User: The target is an HTH marR-type domain-containing protein from Rhodobacterales.

Target sequence: MSDRQLKLDDQLCFALYAATNAITRAYKPRLELIGLTYPQYLVMMTLWQHGALNIRQIGKRLKLPANGITPMLDRLEEAGFITRMRDRRDRRIVNIELTPRGAELEQQAANIQLAVVCETQMQEGALNSLRSELQALTEKLETEGETTD

Starting minibinder sequence: SRANVLRYAALQRQLDEVAEEIRRSGRAATKAQREEVPSLLMQKLKLGPDPAVRQYLFEQAAARRRRQ

Predicted structure:
């Protein structure tokens, strides 16, 4: 009798699940010290990197739908880290901008990122290679889901 | 206070130095660095609420934008 067996330790899907949980746990207590959750930290990073963005642009960069981002923006605005501003050229567009308090967080967040990188005990080259492979996987899976029409 | 601004800036320089040491080594952070970075970070975060430190950070952010 032949049995096919799925071994957890052989599964890429589990490795990704476990690694995501581990990295999130490493960031959580440190980010709480500056008033951010991990998803909020990712939103802030788009703004630190690109400056003012609208909701669609943030969603595209984070690969999240607008309805998943709006609650995070509400909380970030309530915390005083961002403001919403109508676009001068098209008032239907709402741009998200950092406040001075939100801009101040970038240096602290960078130091938190350093602490988490140190905790991984991985060298920069290994981390860069891992990131690149994960990005390639994501792109392939997203392309497979697209229609040609 | 001004003393807290100087301490904050010194702590950031120490963190920058550790980051550069790790980068230059091409190796993972040592046990000492893994202990030092969180300690320096916590010391900086305790100074963050100081109004003088907040003003200093605002001025630094403005200066960085001008150099871009």
């Amino acid at each position: 009798m032949s049995d096919r067996q799925l071994k957890l330790d052989d599964q890429l899907c589990f490795a990704l699940y476990a690694a995501t949980n581990a990295i999130t746990r490493a960031y959580k207590p440190r980010l709480e010290l500056i008033g951010l959750t991990y998803p909020q930290y990712l939103v802030m990073m788009t703004l630190w990197q690109h400056g003012a963005l609208n909701i669609r642009q943030i969603g595209k960069r984070l690969k999240l739908p607008a309805n998943g981002i709006t609650p995070m923006l509400d909380r970030l605005e309530e915390a005083g880290f961002i403001t919403r501003m109508r676009d001068r050229r098209d008032r239907r567009i709402v741009n998200i901008e950092l406040t001075p308090r939100g801009a101040e967080l970038e240096q602290q967040a960078a130091n938190i990122q350093l602490a988490v990188v140190c905790e991984t005990q991985m060298q920069e080259g290994a981390l860069n290679s891992l990131r690149s492979e994960l990005q390639a996987l994501t792109e392939k899976l997203e392309t497979e889901g697209e229609t040609t029409d | 206070s001004r003393a807290n601004v100087l301490r904050y800036a010194a702590l950031q320089r120490q963190l920058d130095e550790v980051a550069e040491e790790i980068r230059r080594s091409g190796r993972a952070a040592t046990k000492a660095q893994r202990e030092e970075v969180p300690s320096l970070l916590m010391q900086k975060l305790k100074l963050g609420p100081d109004p003088a430190v907040r003003q200093y950070l605002f001025e630094q952010a403005a200066a960085r934008r001008r150099r871009q």

Advisor: All structures and binding effects here are computed, and none of these binders has been made or tested.

User: What does L45F do, in the binder's second helix?

Advisor: It is predicted to boost binding. Leu45 lies against the target's Leu33 and Gln108, whereas Phe45 keeps only Leu33. Elsewhere, binder Ala61 gains contact with target Glu104, and binder Met42 loses target Leu33. These shifts don't clearly explain the gain, but the mutant becomes the best design so far.

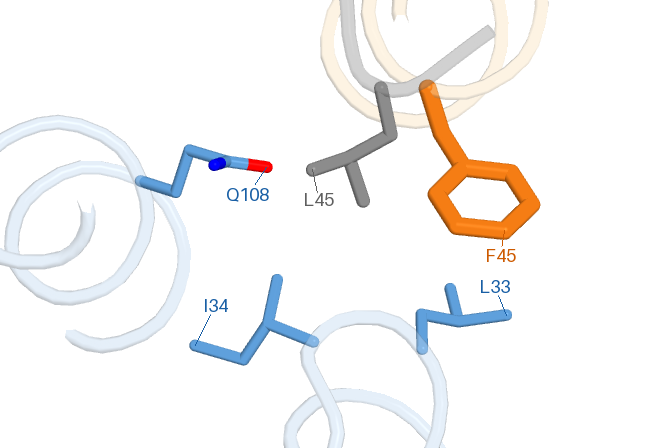
L45F with target Leu33, Ile34 and Gln108, showing the old side chain in gray, the new one in orange and target residues in blue. Here and below, any dashes link polar atoms that lie close in one sampled model; the text counts only contacts that most of the models share.

User: And Q12R, in the first helix?

Advisor: Predicted binding is much weaker. Gln12 rests against the target's Gln107 and hydrogen-bonds to its Asn111, while the arginine mutant cannot be placed reliably. A long, charged side chain may fit poorly where a neutral amide pairs with other amides. Gln12 stays.

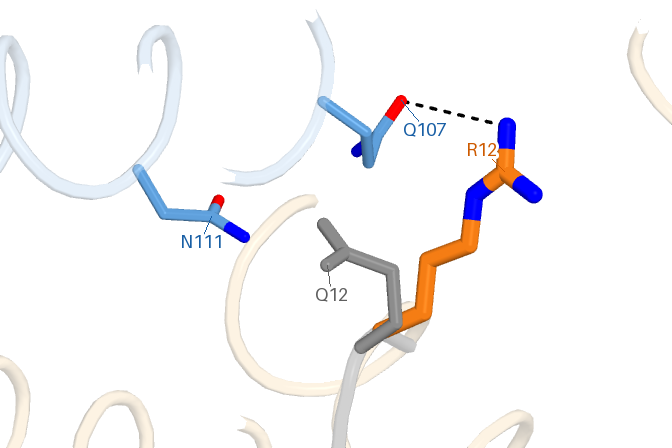
Q12R beside target Gln107 and Asn111.

User: What about A29V, in the loop after that helix?

Advisor: The mutant is far less likely to bind, by the model, and is dropped. Ala29 touches the target's Cys118, but with valine no dependable arrangement emerges. There may be room for little more than a methyl group.

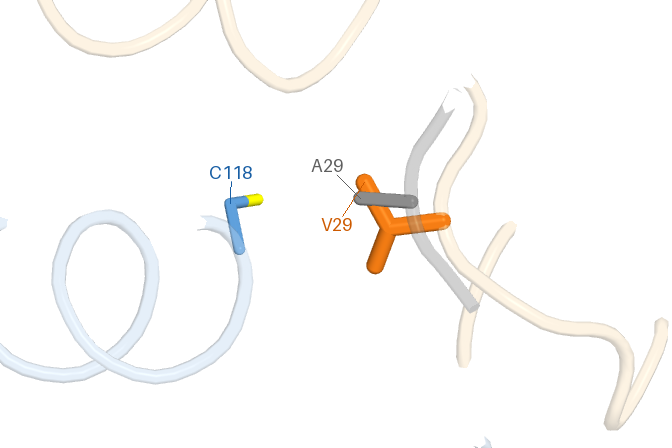
A29V next to target Cys118.

User: How does R54Y fare, in the third helix?

Advisor: It is expected to reduce affinity sharply, so Arg54 remains. That arginine sits near the target's Arg101, and removing a like charge might seem helpful, yet the tyrosine complex is too uncertain to interpret. Arginine may offer something a ring cannot, perhaps attraction to the target's nearby Glu104.

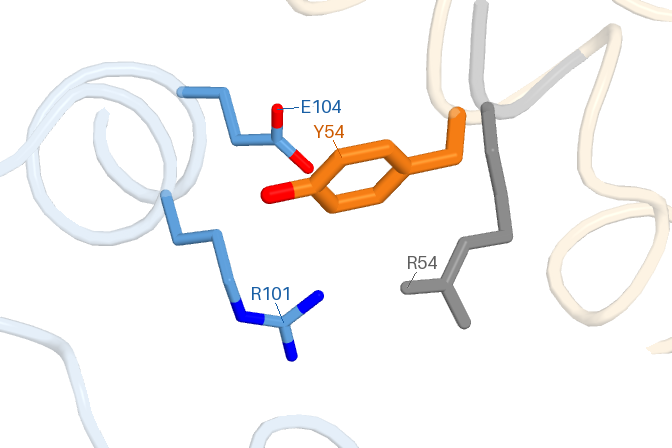
R54Y laid onto the earlier design's pose, with target Arg101 and Glu104.

User: What happens with L41W, in the second helix?

Advisor: This replacement is predicted to diminish binding greatly and is discarded. Leu41 contacts the target's Asn111, and Trp41 reaches Leu33 and Ile112 as well. The added contacts don't account for the loss, though the bulky ring may disturb how the helix seats.

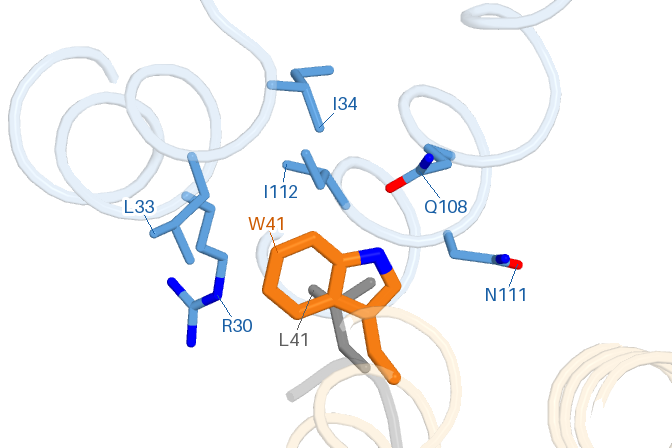
L41W among target Arg30, Leu33, Ile34, Gln108, Asn111 and Ile112.

User: And K44Y, a turn further along?

Advisor: Predicted binding is essentially unchanged. Lys44 hydrogen-bonds to the target's Gln107; Tyr44 instead lies along Gln108 and Asn111, hydrogen-bonding to the latter. Binder Phe45 also picks up target Gln108. One polar interaction seems to substitute for another, and the best design so far keeps its lysine.

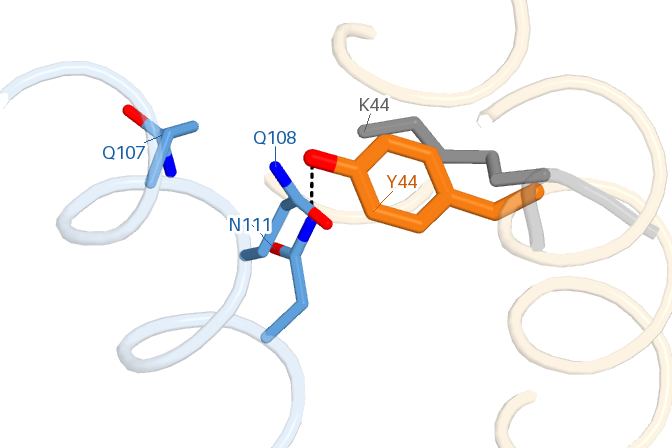
K44Y with target Gln107, Gln108 and Asn111.

User: What does A28T do in the loop?

Advisor: It makes binding much less likely, by the model. Ala28 nestles against Gln121 and Met122 in a target loop, and the threonine mutant has no trustworthy placement. A branched side chain may crowd this meeting of loops, so alanine is retained.

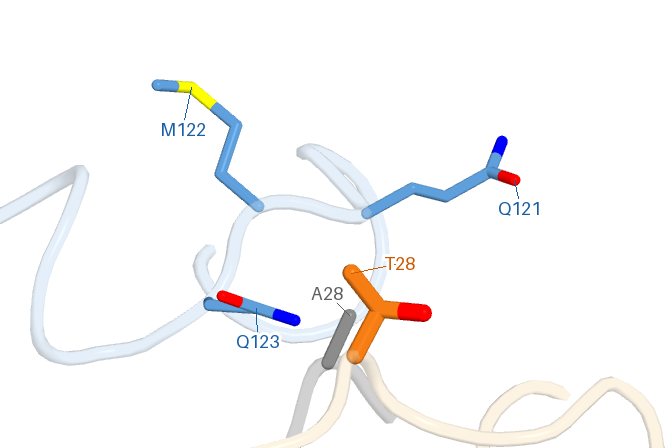
A28T near target Gln121, Met122 and Gln123.

User: How about A61V, in the third helix?

Advisor: A large drop in affinity is expected. Ala61 lies against the target's Glu104, while with valine the model cannot settle how the proteins meet. Valine is bulkier and less favorable in helices, and either could matter. Ala61 stays.

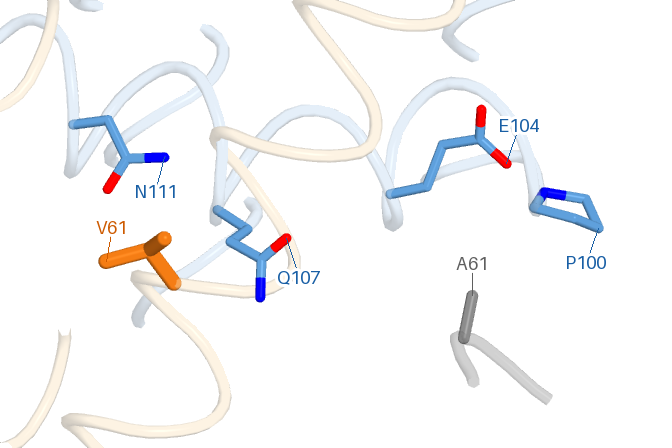
A61V superimposed on the earlier design's pose, with target Pro100, Glu104, Gln107 and Asn111.

User: What about P38E, in the second helix?

Advisor: It is expected to enhance affinity. Pro38 only grazes the target's Arg30, whereas Glu38 forms a salt bridge with it. Binder Arg34, Met42 and Leu57 gain contact with target Glu119, Leu33 and Gln107, respectively, while binder Ala61 leaves target Glu104. Charge pairing is a plausible cause, and removing proline may also steady the helix. The best design so far now carries L45F and P38E.

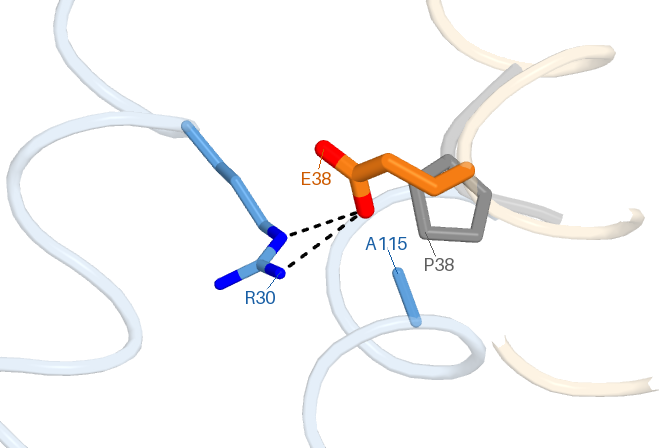
P38E with target Arg30 and Ala115.

User: What does A29L do?

Advisor: Predicted binding is far weaker, and the replacement is not kept. Alanine's contact with target Cys118 gives way to a complex that cannot be modelled with confidence. Valine behaves alike, which suggests that this position has little room for a larger side chain.

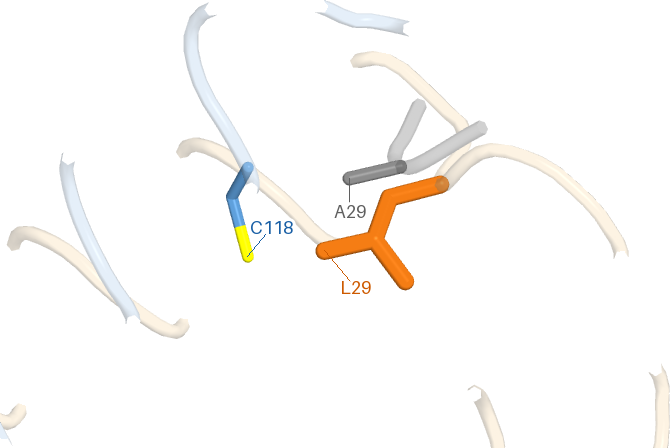
A29L beside target Cys118.

User: And G26Y, in the same loop?

Advisor: By the model, this mutant is much less likely to bind. Gly26 has only slight contact with the target's Gln123, and the tyrosine mutant finds no reliable position, so contacts say little. The loop may need a backbone shape that glycine adopts most easily. Gly26 remains.

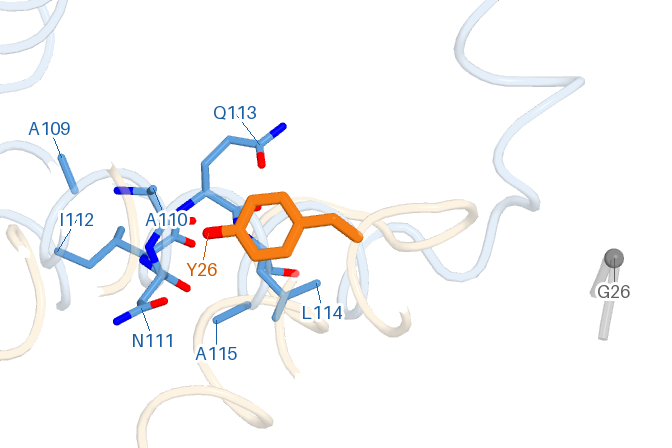
G26Y laid onto the earlier design's pose, with target residues Ala109 through Ala115.

User: What happens with F45L, which restores the starting residue?

Advisor: Predicted binding is stronger. In the design with Glu38, Phe45 touches the target's Leu33, Ile34 and Ile112, while Leu45 touches Leu33 and Gln108. Binder Leu15 gains target Leu114, and binder Gln12 loses its snug contact with target Gln107. The contacts don't explain the reversal, but the preference here appears to depend on the rest of the binder. This mutant, differing from the start only by P38E, becomes the best design so far.

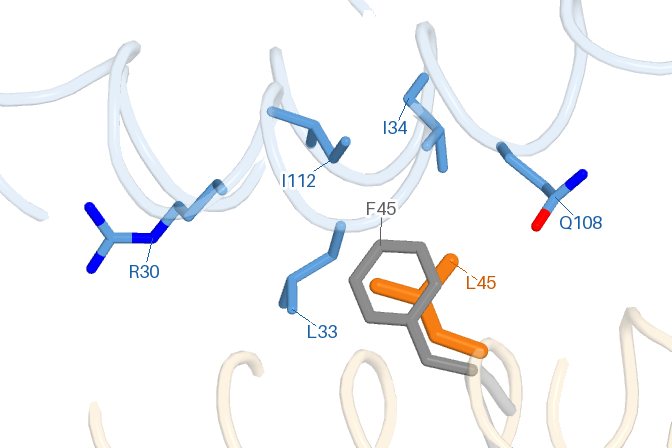
F45L among target Arg30, Leu33, Ile34, Gln108 and Ile112.

User: How does K44S fare?

Advisor: It is predicted to boost binding. Lys44 by now merely brushes the target's Asn111, as does Ser44. The changes lie elsewhere: binder Gln12 settles back against target Gln107, binder Arg64 hydrogen-bonds to that same residue, and binder Leu15 loses target Leu114. A shorter side chain may let its neighbors approach Gln107. K44S joins P38E in the best design so far.

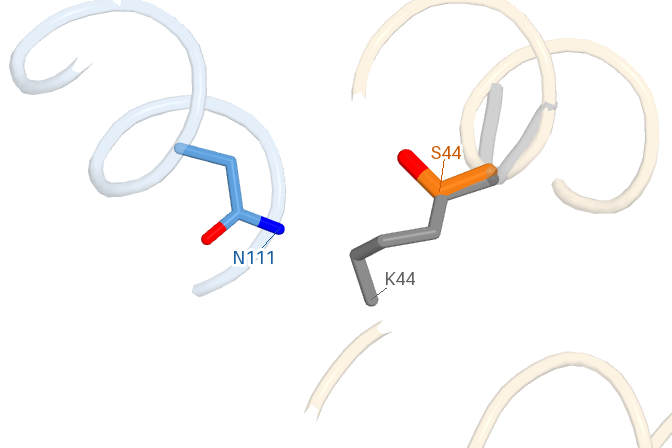
K44S next to target Asn111.

User: What about L57Q, in the third helix?

Advisor: This replacement is expected to reduce affinity. Leu57 spans the target's Glu104, Gln107 and Gln108, but Gln57 retains only Glu104. Binder Ser44 gains hydrogen bonding to target Gln108, while binder Arg54 loses its close contact with target Arg101. Leucine probably covers the carbon portions of these polar side chains better, and it stays.

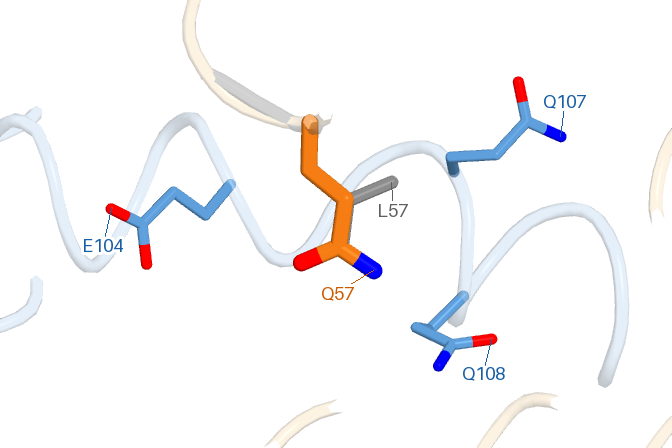
L57Q with target Glu104, Gln107 and Gln108.

User: And A61E?

Advisor: Binding becomes less likely, by the model. Ala61 now touches the target's Ala103. Glu61 keeps that contact but brings a negative charge near the target's Glu106. Repulsion may contribute, although the result with uncharged valine suggests that size matters too. Alanine is kept.

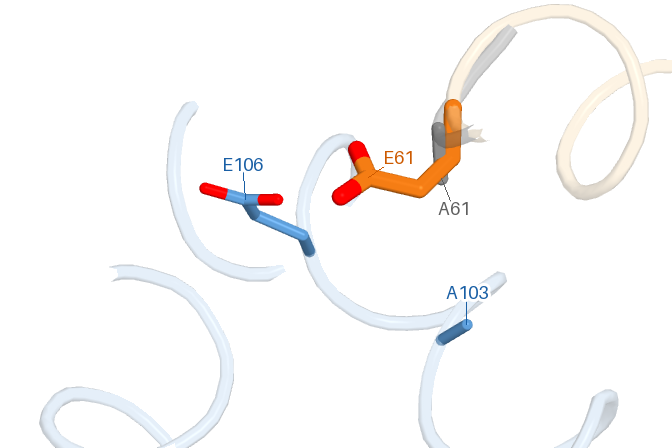
A61E beside target Ala103 and Glu106.

User: What does G48Q do, in the second helix?

Advisor: Expected affinity is about the same, so the replacement is not carried forward. Gly48 scarcely reaches the target's Gln108, whereas Gln48 hydrogen-bonds to it, as do binder Tyr8 and the backbone of binder Ser44. Meanwhile, binder Leu57 loses target Gln108 and binder Arg54 slips off target Arg101. The new hydrogen bonds may just offset the lost packing.

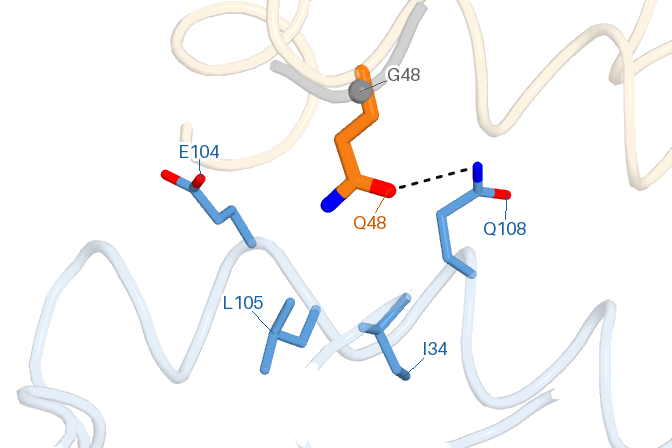
G48Q with target Ile34, Glu104, Leu105 and Gln108.

User: How about G26L?

Advisor: It is predicted to diminish binding severely and is set aside. Glycine's faint contact with target Gln123 hardly explains this, and the leucine mutant has no dependable placement. Together with the tyrosine result, this points to a role for glycine in shaping the loop.

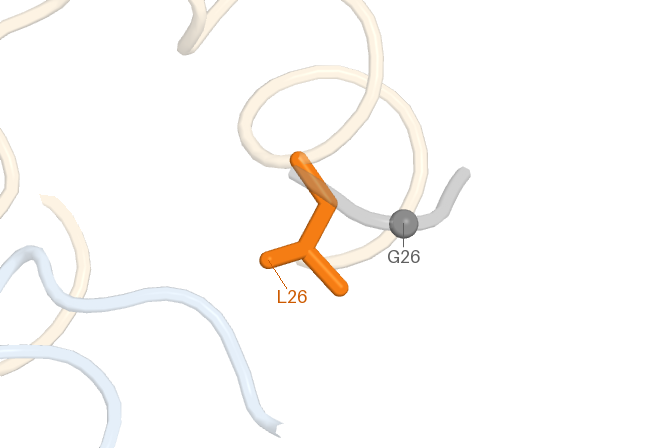
G26L laid onto the earlier design's pose, with no target residue close enough to be drawn.

User: What happens with F58R, in the third helix?

Advisor: Predicted binding holds roughly level. Phe58 rests on the target's Pro100 and Ala103; Arg58 keeps Pro100 and trades Ala103 for a salt bridge with Glu104. Binder Arg54 also loses its close contact with target Arg101. Charge pairing seems to compensate for the ring's packing without surpassing it, and Phe58 remains.

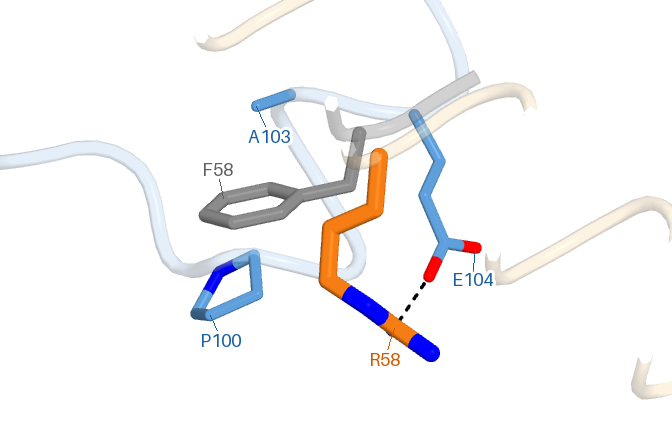
F58R with target Pro100, Ala103 and Glu104.

User: And L45Q?

Advisor: Much weaker binding is predicted, so Leu45 stays. Leucine contacts the target's Leu33 and Gln108, while glutamine keeps only Leu33. Phenylalanine can lose Gln108 without such a penalty, so the likelier problem is a polar amide against a hydrophobic surface.

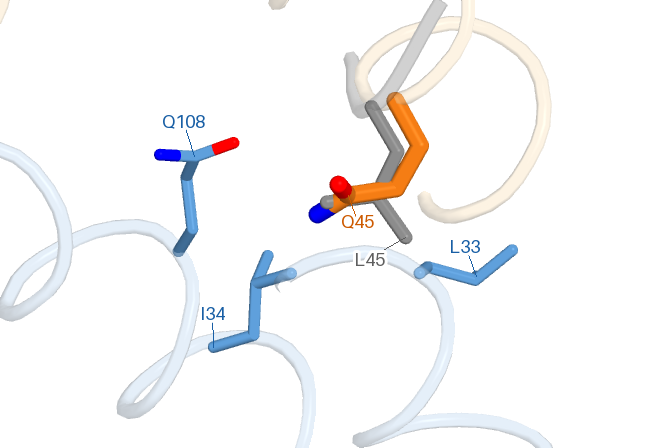
L45Q near target Leu33, Ile34 and Gln108.

User: Which design is best overall?

Advisor: The one carrying P38E and K44S. It is far more likely to bind than the starting design, by the model, and its interface is predicted with confidence.

Final sequence: SRANVLRYAALQRQLDEVAEEIRRSGRAATKAQREEVESLLMQSLKLGPDPAVRQYLFEQAAARRRRQ

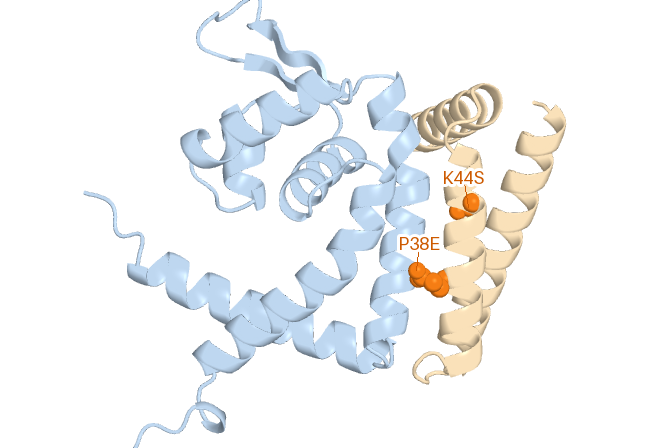
The final complex, with the target in pale blue, the binder in pale orange and side chains that differ from the start as orange spheres.

User: What does this target want from a binder?

Advisor: The predictions favor moderately sized hydrophobic side chains along the target's helices. Binder Leu41, Met42 and Leu45 cover the region around target Leu33 and Ile112, and binder Leu57 lies across target Glu104, Gln107 and Gln108. Binder Leu15, Ala19 and Val37 extend the interface over target Asn111 to Cys118, though no mutant probes them.

Among polar contacts, the predictions favor binder Glu38 opposite target Arg30, binder Gln12 at target Asn111, and binder Arg54, which pairs with target Glu104 in the final design. Binder Arg64 also pairs with target Glu106. Small residues are preferred at binder Gly26, Ala28, Ala29 and Ala61, and serine suits position 44. Binder positions 48 and 58 look more tolerant.

The changes to avoid, by these predictions, are added bulk in the binder's loop or at 41 and 61, glutamine at 45 or 57, arginine at 12, tyrosine at 54, and a negative charge near target Glu106. Extra contacts alone do not ensure stronger predicted binding, and as position 45 shows, a replacement favored in one design can lose its advantage in another.